# Reshaping a nanobody against Stage 0 sporulation protein F

The target is Stage 0 sporulation protein F from Virgibacillus.

Target sequence: MAGRILIVDDQPGIRMLLTDVLADQGYEVITAQTGTEALEKIRMENFHLIILDYQLPLLSGKEILHKLEEEQFEIPAILMSGLVENIKRKEINYQYLKEVLGKPFSIHKVIELVAQIVSD

Starting nanobody, numbered sequentially along the chain: EVQLVESGGGLVQAGGSLRLSCAASGSISNFLISRWYRQAPGKQRELVASIYFDGYTRYVDSVKGRFTISRDNAENTLYLQMNSLKPEDTAVYYCWDLDGGDDVPDYWGQGTQVTVSS

Here is the predicted structure of the unmutated complex.
Amino acid sequence: MAGRILIVDDQPGIRMLLTDVLADQGYEVITAQTGTEALEKIRMENFHLIILDYQLPLLSGKEILHKLEEEQFEIPAILMSGLVENIKRKEINYQYLKEVLGKPFSIHKVIELVAQIVSD
Amino acid sequence: EVQLVESGGGLVQAGGSLRLSCAASGSISNFLISRWYRQAPGKQRELVASIYFDGYTRYVDSVKGRFTISRDNAENTLYLQMNSLKPEDTAVYYCWDLDGGDDVPDYWGQGTQVTVSS
Repeated sequence: MAGRILIVDDQPGIRMLLTDVLADQGYEVITAQTGTEALEKIRMENFHLIILDYQLPLLSGKEILHKLEEEQFEIPAILMSGLVENIKRKEINYQYLKEVLGKPFSIHKVIELVAQIVSD
Repeated sequence: EVQLVESGGGLVQAGGSLRLSCAASGSISNFLISRWYRQAPGKQRELVASIYFDGYTRYVDSVKGRFTISRDNAENTLYLQMNSLKPEDTAVYYCWDLDGGDDVPDYWGQGTQVTVSS
């Protein structure tokens, strides 16, 4: 059963990379460039997983996850974080956050992590 | 601006080997994905092999065990080692590169002809 995944990152290369990797694994991949676009899609569509970058224009990944918690969404999420940010899971108020994934990330690890989360 | 130039194509007998190169010029800082595609006459371009920034590789089934993709990141050069070549490998081979540091996310080469005679 294929899952539907939202990728949120303002860098086009990262969106294309993750789309390529995950679509090859059989997932339906949808992208968003900003937190606002992401929230609009999450409110209008169903996703099995959201992968979002911490550093986004206007609304950070943390702020997006907080809004998802406030609106009582139950969508699993992965937050991507760079070395400078060094974000820990406990610093994020979203009960369905499954992992904080460091950048640069391993392609093999991303494939395994997503499969684990989407398989229930 | 990045330009990709393929080389190493030619005529080879079935069972032989060739090594294709794809040299990148210009400022490439953050390679993400590099690929080889091929296009036989009258057919659509098809993916042959991919290599990702961390060394992860993928191949189309018809070339697994015969072709090896590799990249020299210091020289921004992509390679395709082709062994046990078959007439059906005859095609124009193109390299493709995805860069994470630009507003133009991908680049294509002009192609190099590979002809495998029986």

Every structure here, and every gain, loss or lack of change, is computed rather than measured.

## 1. Y52L+Y56K

In the binder's CDR2, Y52 lies against target L17, V21 and I107 and hydrogen-bonds to D20, while Y56 covers target I107 and I111. Can leucine and lysine stand in for these tyrosines?

Compared with the starting design, our first template, the pair is predicted to be very harmful. No reliable binding pose emerges. Leucine cannot make the hydrogen bond, and lysine brings charge to a hydrophobic patch, so either could be responsible.

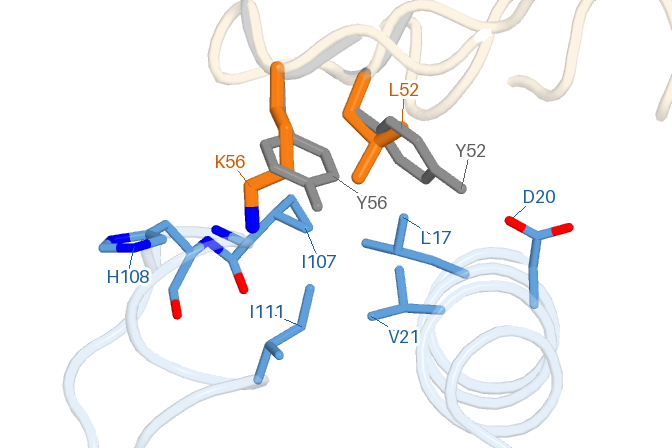
Y52L+Y56K laid onto the template's pose near target L17, D20, V21, I107, H108 and I111, with old side chains gray, new ones orange and target residues blue. In every panel, a dashed line is a polar contact in that particular model; the description keeps to bonds found in a majority of the models.

## 2. R35S

Binder R35, in CDR1, forms a salt bridge with D20 on a target helix. What happens with a small, neutral serine here?

The replacement is predicted to be very harmful, and the model cannot place the binder with confidence. Serine has neither arginine's reach nor its charge, so the lost salt bridge is the likely cause.

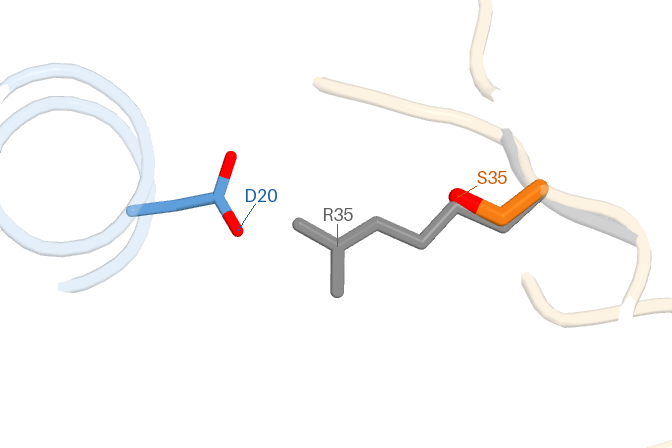
R35S laid onto the template's pose, with target D20.

## 3. R35Q

Glutamine is longer than serine and can donate hydrogen bonds. Can it take over from binder R35 opposite target D20?

This too is predicted to be harmful, though less severely, and the pose remains uncertain. Together, the two candidates suggest that D20 calls for a long, positively charged partner. The template keeps its arginine.

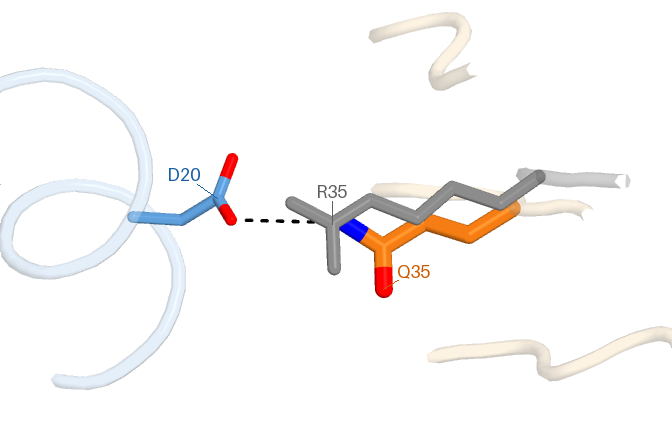
R35Q and target D20.

## 4. Y56W

Binder Y56 rests on target I107 and I111. How does a larger aromatic ring fare on this patch?

Tryptophan is predicted to be harmless, with no real gain, so the template stays. W56 keeps the contact with I107 but not I111. Elsewhere, binder L98 and P105 pick up target L17 and P12, respectively, while binder R58 stops packing against target D24. These gains and losses may roughly cancel.

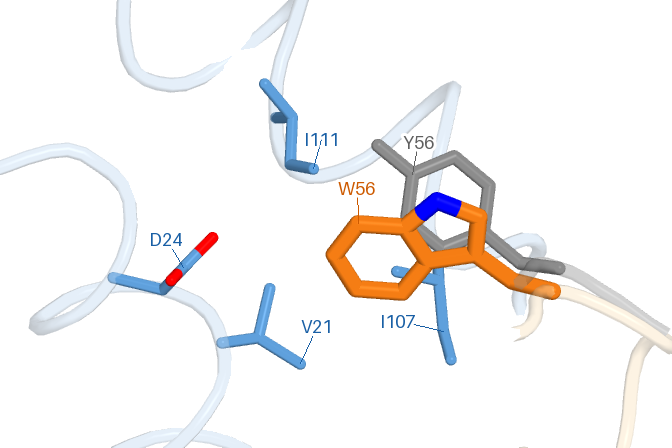
Y56W with target V21, D24, I107 and I111.

## 5. L32F+I33N

In CDR1, binder L32 touches target G13 and L17, and I33 touches L17 and D20. What comes of enlarging the first and making the second polar?

The candidate is predicted to be harmful. The binder shifts: F32 touches only G13, while N33 hydrogen-bonds to the G13 backbone and leans on target M16. Binder R35 and Y52 also reach M16, but Y52 loses V21, and both Y52 and F53 lose I107. The new contacts apparently fail to repay the lost hydrophobic packing, though neither replacement can be blamed individually.

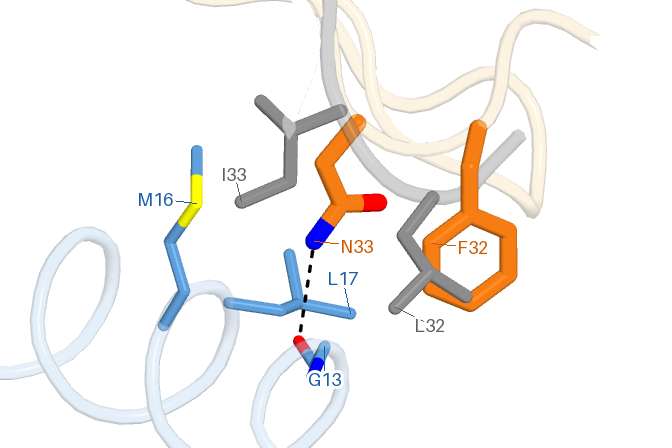
L32F+I33N with target G13, M16 and L17, the old binder laid onto the new pose.

## 6. I33Y+Y56V

Binder I33 sits against target L17 and D20, and Y56 against I107 and I111. Can the interface trade a ring at position 56 for one at position 33?

The trade is predicted to be very harmful, leaving no dependable pose. Tyrosine may crowd the target helix, valine may fall short of the two isoleucines, or both.

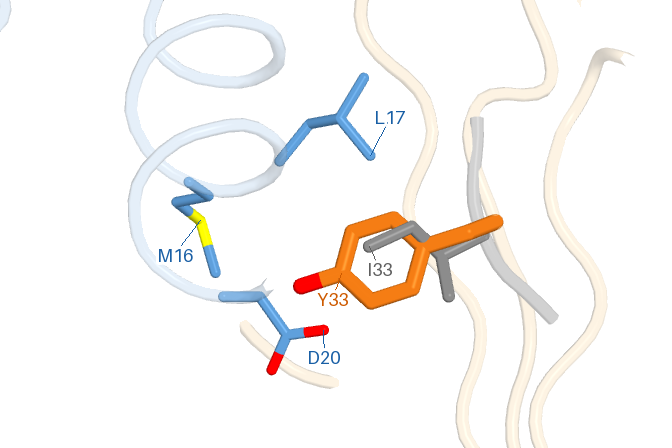
The I33Y replacement with target M16, L17 and D20.

## 7. L32I+D54F

Binder L32 contacts target G13 and L17. D54, in CDR2, packs against target I107 and hydrogen-bonds to its backbone. How do an isomer of leucine and a hydrophobic ring do in their places?

Together they are predicted to be very harmful, and no convincing pose is found. Phenylalanine's side chain cannot accept the backbone hydrogen bond, which makes it a suspect, but isoleucine's different branching could also matter.

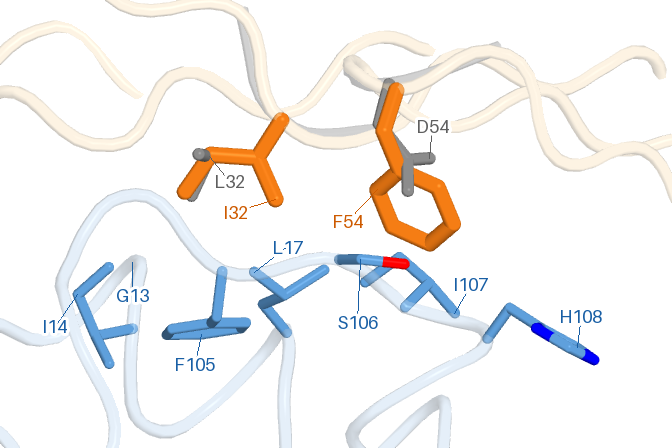
L32I+D54F laid onto the template's pose, with target G13, I14, L17, F105, S106, I107 and H108.

## 8. D54I

This candidate changes only binder D54, the partner of target I107 and its backbone. Does one isoleucine suit another?

The replacement is predicted to be very harmful, with no trustworthy pose. Although I107 has a hydrophobic side chain, its backbone NH near the start of a helix probably needs an acceptor. Aspartate offers one and isoleucine does not.

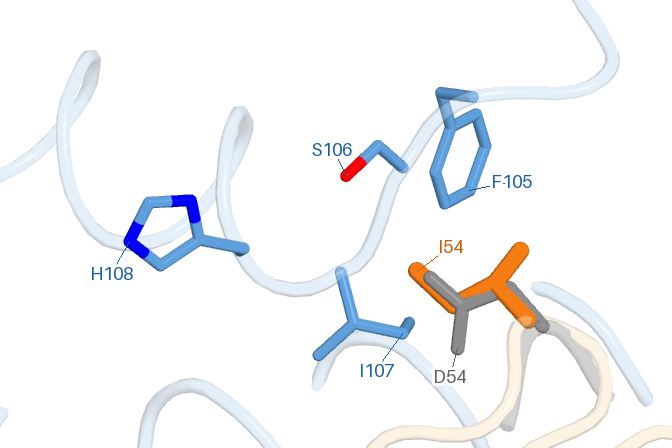
D54I laid onto the template's pose, with target F105, S106, I107 and H108.

## 9. S34A+D102G

Binder S34, in CDR1, has no consistent contact with the target, and D102, in CDR3, only grazes target P12. Does trimming these two side chains matter?

The pair is predicted to be helpful, and this candidate becomes the template. A34 still makes no consistent contact, and G102 merely brushes target P12, G13 and M16. The contacts do not explain the gain. An effect on the binder's own loop shapes is possible, but neither replacement can claim the credit here.

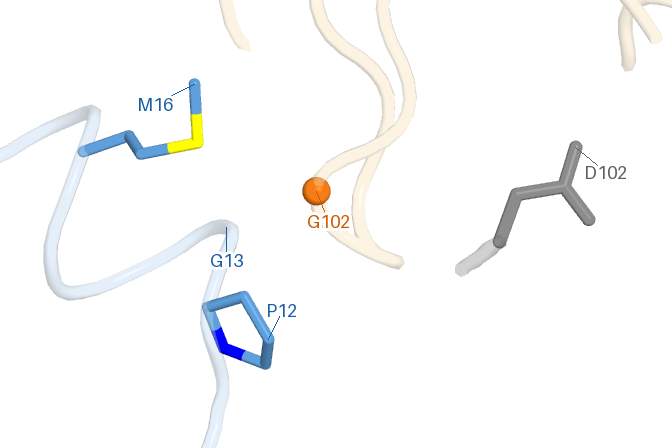
The D102G replacement with target P12, G13 and M16, the old binder laid onto the new pose.

## 10. G100S

Binder G100, in CDR3, makes only glancing contact with target G13. What does a serine change?

It is predicted to be harmless but no better, so the template keeps G100. S100 forms a backbone-to-backbone hydrogen bond with G13. An extra bond need not improve a design, perhaps because polar groups give up bonds to water to form it.

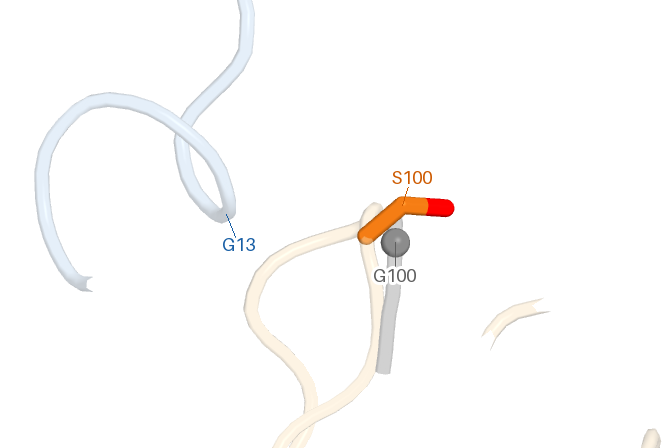
G100S and target G13.

## 11. D54V

In the current template, binder D54 still packs against target I107 and bonds to its backbone. Can valine, closer to aspartate in size, fill the spot?

Valine is predicted to be very harmful, and the binder finds no well-defined pose. All three hydrophobic residues tried here lack a side-chain acceptor, which points to lost polar chemistry more than to excess bulk.

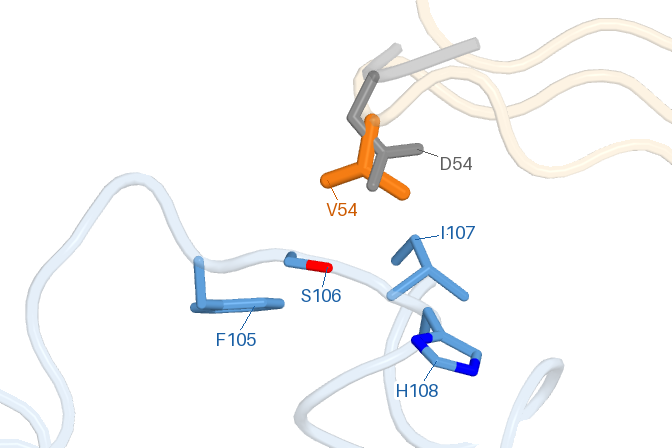
D54V laid onto the template's pose, with target F105, S106, I107 and H108.

## 12. Y56V+D99I

Binder Y56 covers target I107 and I111, whereas D99, in CDR3, just skims G13. What if both become branched hydrophobic residues?

The combination is predicted to be very harmful, without a credible pose. Both candidates containing Y56V fare badly while tryptophan is tolerated, suggesting that position 56 needs a large ring. Valine is never tested alone, however, so D99I may share the blame.

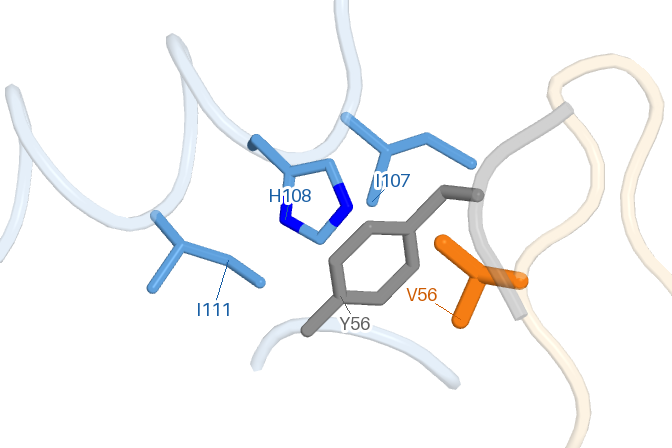
The Y56V replacement with target I107, H108 and I111.

## 13. Y52F

Binder Y52 nestles against target L17, V21 and I107 and hydrogen-bonds to D20. How much does it matter if the ring stays and only the hydroxyl goes?

This tiny change is predicted to be very harmful, and the pose becomes unreliable. Phenylalanine could supply much the same packing, so the hydrogen bond to D20 appears crucial. Leucine in the first candidate lacks that hydroxyl too.

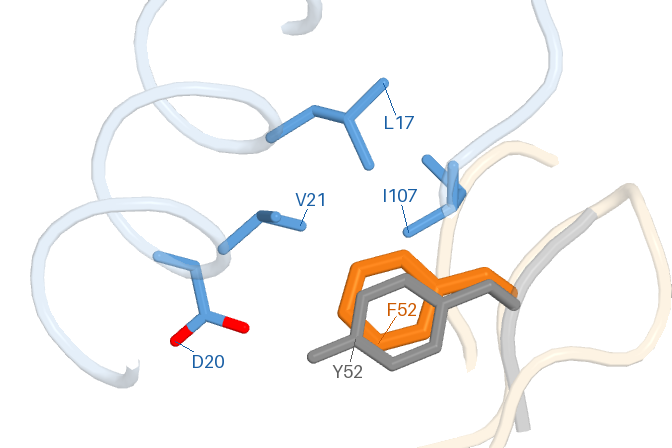
Y52F with target L17, D20, V21 and I107.

## 14. F53Y

Next door in CDR2, binder F53 contacts target L17, F105 and I107. What does adding a hydroxyl do here?

Tyrosine is predicted to be helpful and joins the template. Y53 keeps L17, packs against target P104 in place of F105 and I107, and hydrogen-bonds to the F105 backbone. The hydroxyl probably satisfies an exposed backbone group in this target loop while the ring continues to cover L17.

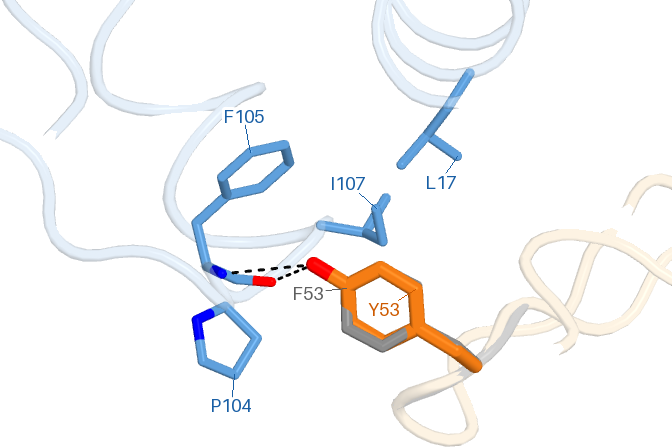
F53Y with target L17, P104, F105 and I107.

## 15. P105V

Binder P105, in CDR3, touches target M16 in the starting design but has no lasting contact in the current template. Is it free to become valine?

The replacement is predicted to be harmful, so proline stays. V105 makes no lasting contact either, although neighboring binder V104 gains target P12. Contacts do not account for the loss; proline's rigid backbone may help shape the loop.

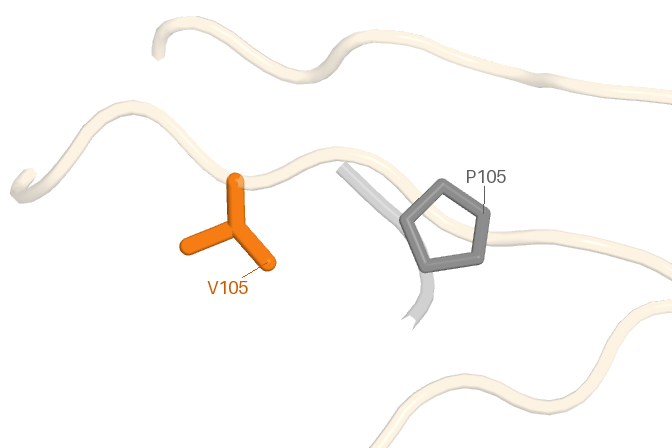
P105V, with the old binder laid onto the new pose and no target residue close enough to draw.

## 16. R58L

Binder R58, at the end of CDR2, lies against target D24 and forms a salt bridge with it. What happens when leucine takes the charge away?

Leucine is predicted to be helpful, giving a new template. L58 packs against target D20, V21 and D24. Binder L32 also gains target I14, and I33 and R35 gain M16, while I33 loses D20 and L98 loses M16. A snugger fit along the helix, including hydrophobic V21, seems to outweigh this salt bridge.

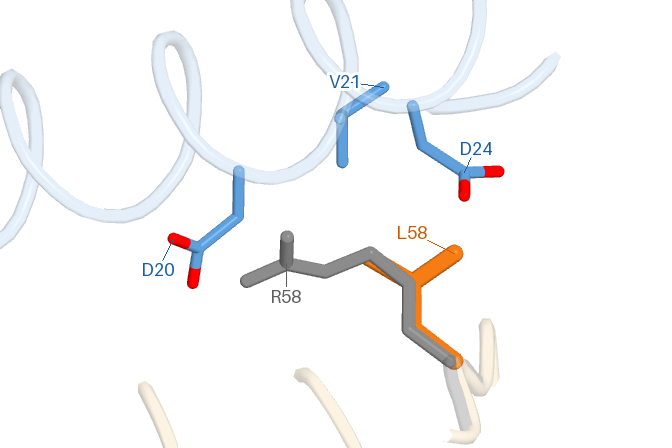
R58L with target D20, V21 and D24, the old binder laid onto the new pose.

## 17. G102D

Binder G102 has no persistent target contact in this template. What does restoring the original aspartate do?

The reversal is predicted to be harmless, making no real difference, and the template keeps glycine. D102 only grazes target P12. This hints that S34A drove the gain in candidate 9, although the binder has changed since then.

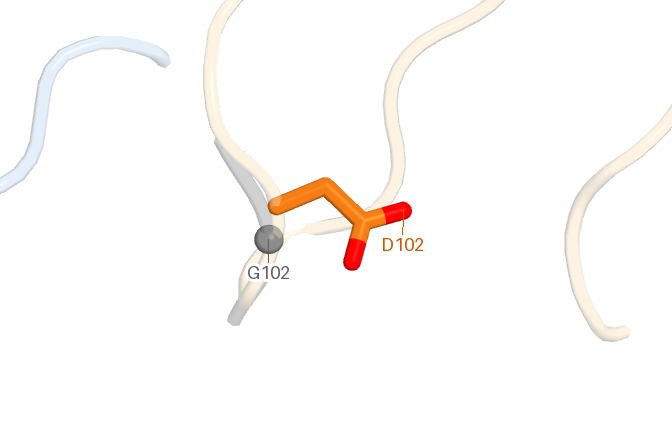
G102D, with no target residue close enough to draw.

## What this target wants from a binder

The best design is candidate 16, carrying S34A+F53Y+R58L+D102G. It is predicted to be far better than the start, with a confidently modelled interface.

Final sequence: EVQLVESGGGLVQAGGSLRLSCAASGSISNFLIARWYRQAPGKQRELVASIYYDGYTLYVDSVKGRFTISRDNAENTLYLQMNSLKPEDTAVYYCWDLDGGGDVPDYWGQGTQVTVSS

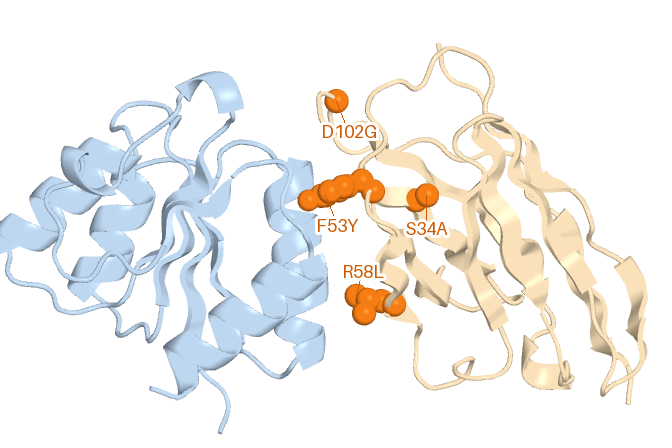
The whole final complex, with the target pale blue, the binder pale orange and side chains that differ from the start as orange spheres.

The predictions favor a hydrophobic surface held in place by a few specific polar contacts. Target D20 wants both the positive charge of binder R35 and the hydroxyl of Y52. The target backbone at I107 wants an acceptor such as binder D54, and at F105 it suits the hydroxyl of Y53.

Around these anchors, binder L32 and I33 cover target L17 and its neighbors, while W96 and V104 meet M16. A large aromatic at binder position 56 suits the patch around target I107, and leucine at 58 is favored over arginine beside V21 and D24. Alanine at binder position 34 is worth keeping, though it is never tested alone.

The predictions argue against neutralizing binder R35, removing the Y52 hydroxyl, making D54 hydrophobic or replacing P105 with valine. Shrinking Y56 or altering L32 and I33 also looks risky, on the weaker evidence of paired replacements. Binder positions 100 and 102 tolerate the small polar residues tried, with no predicted benefit.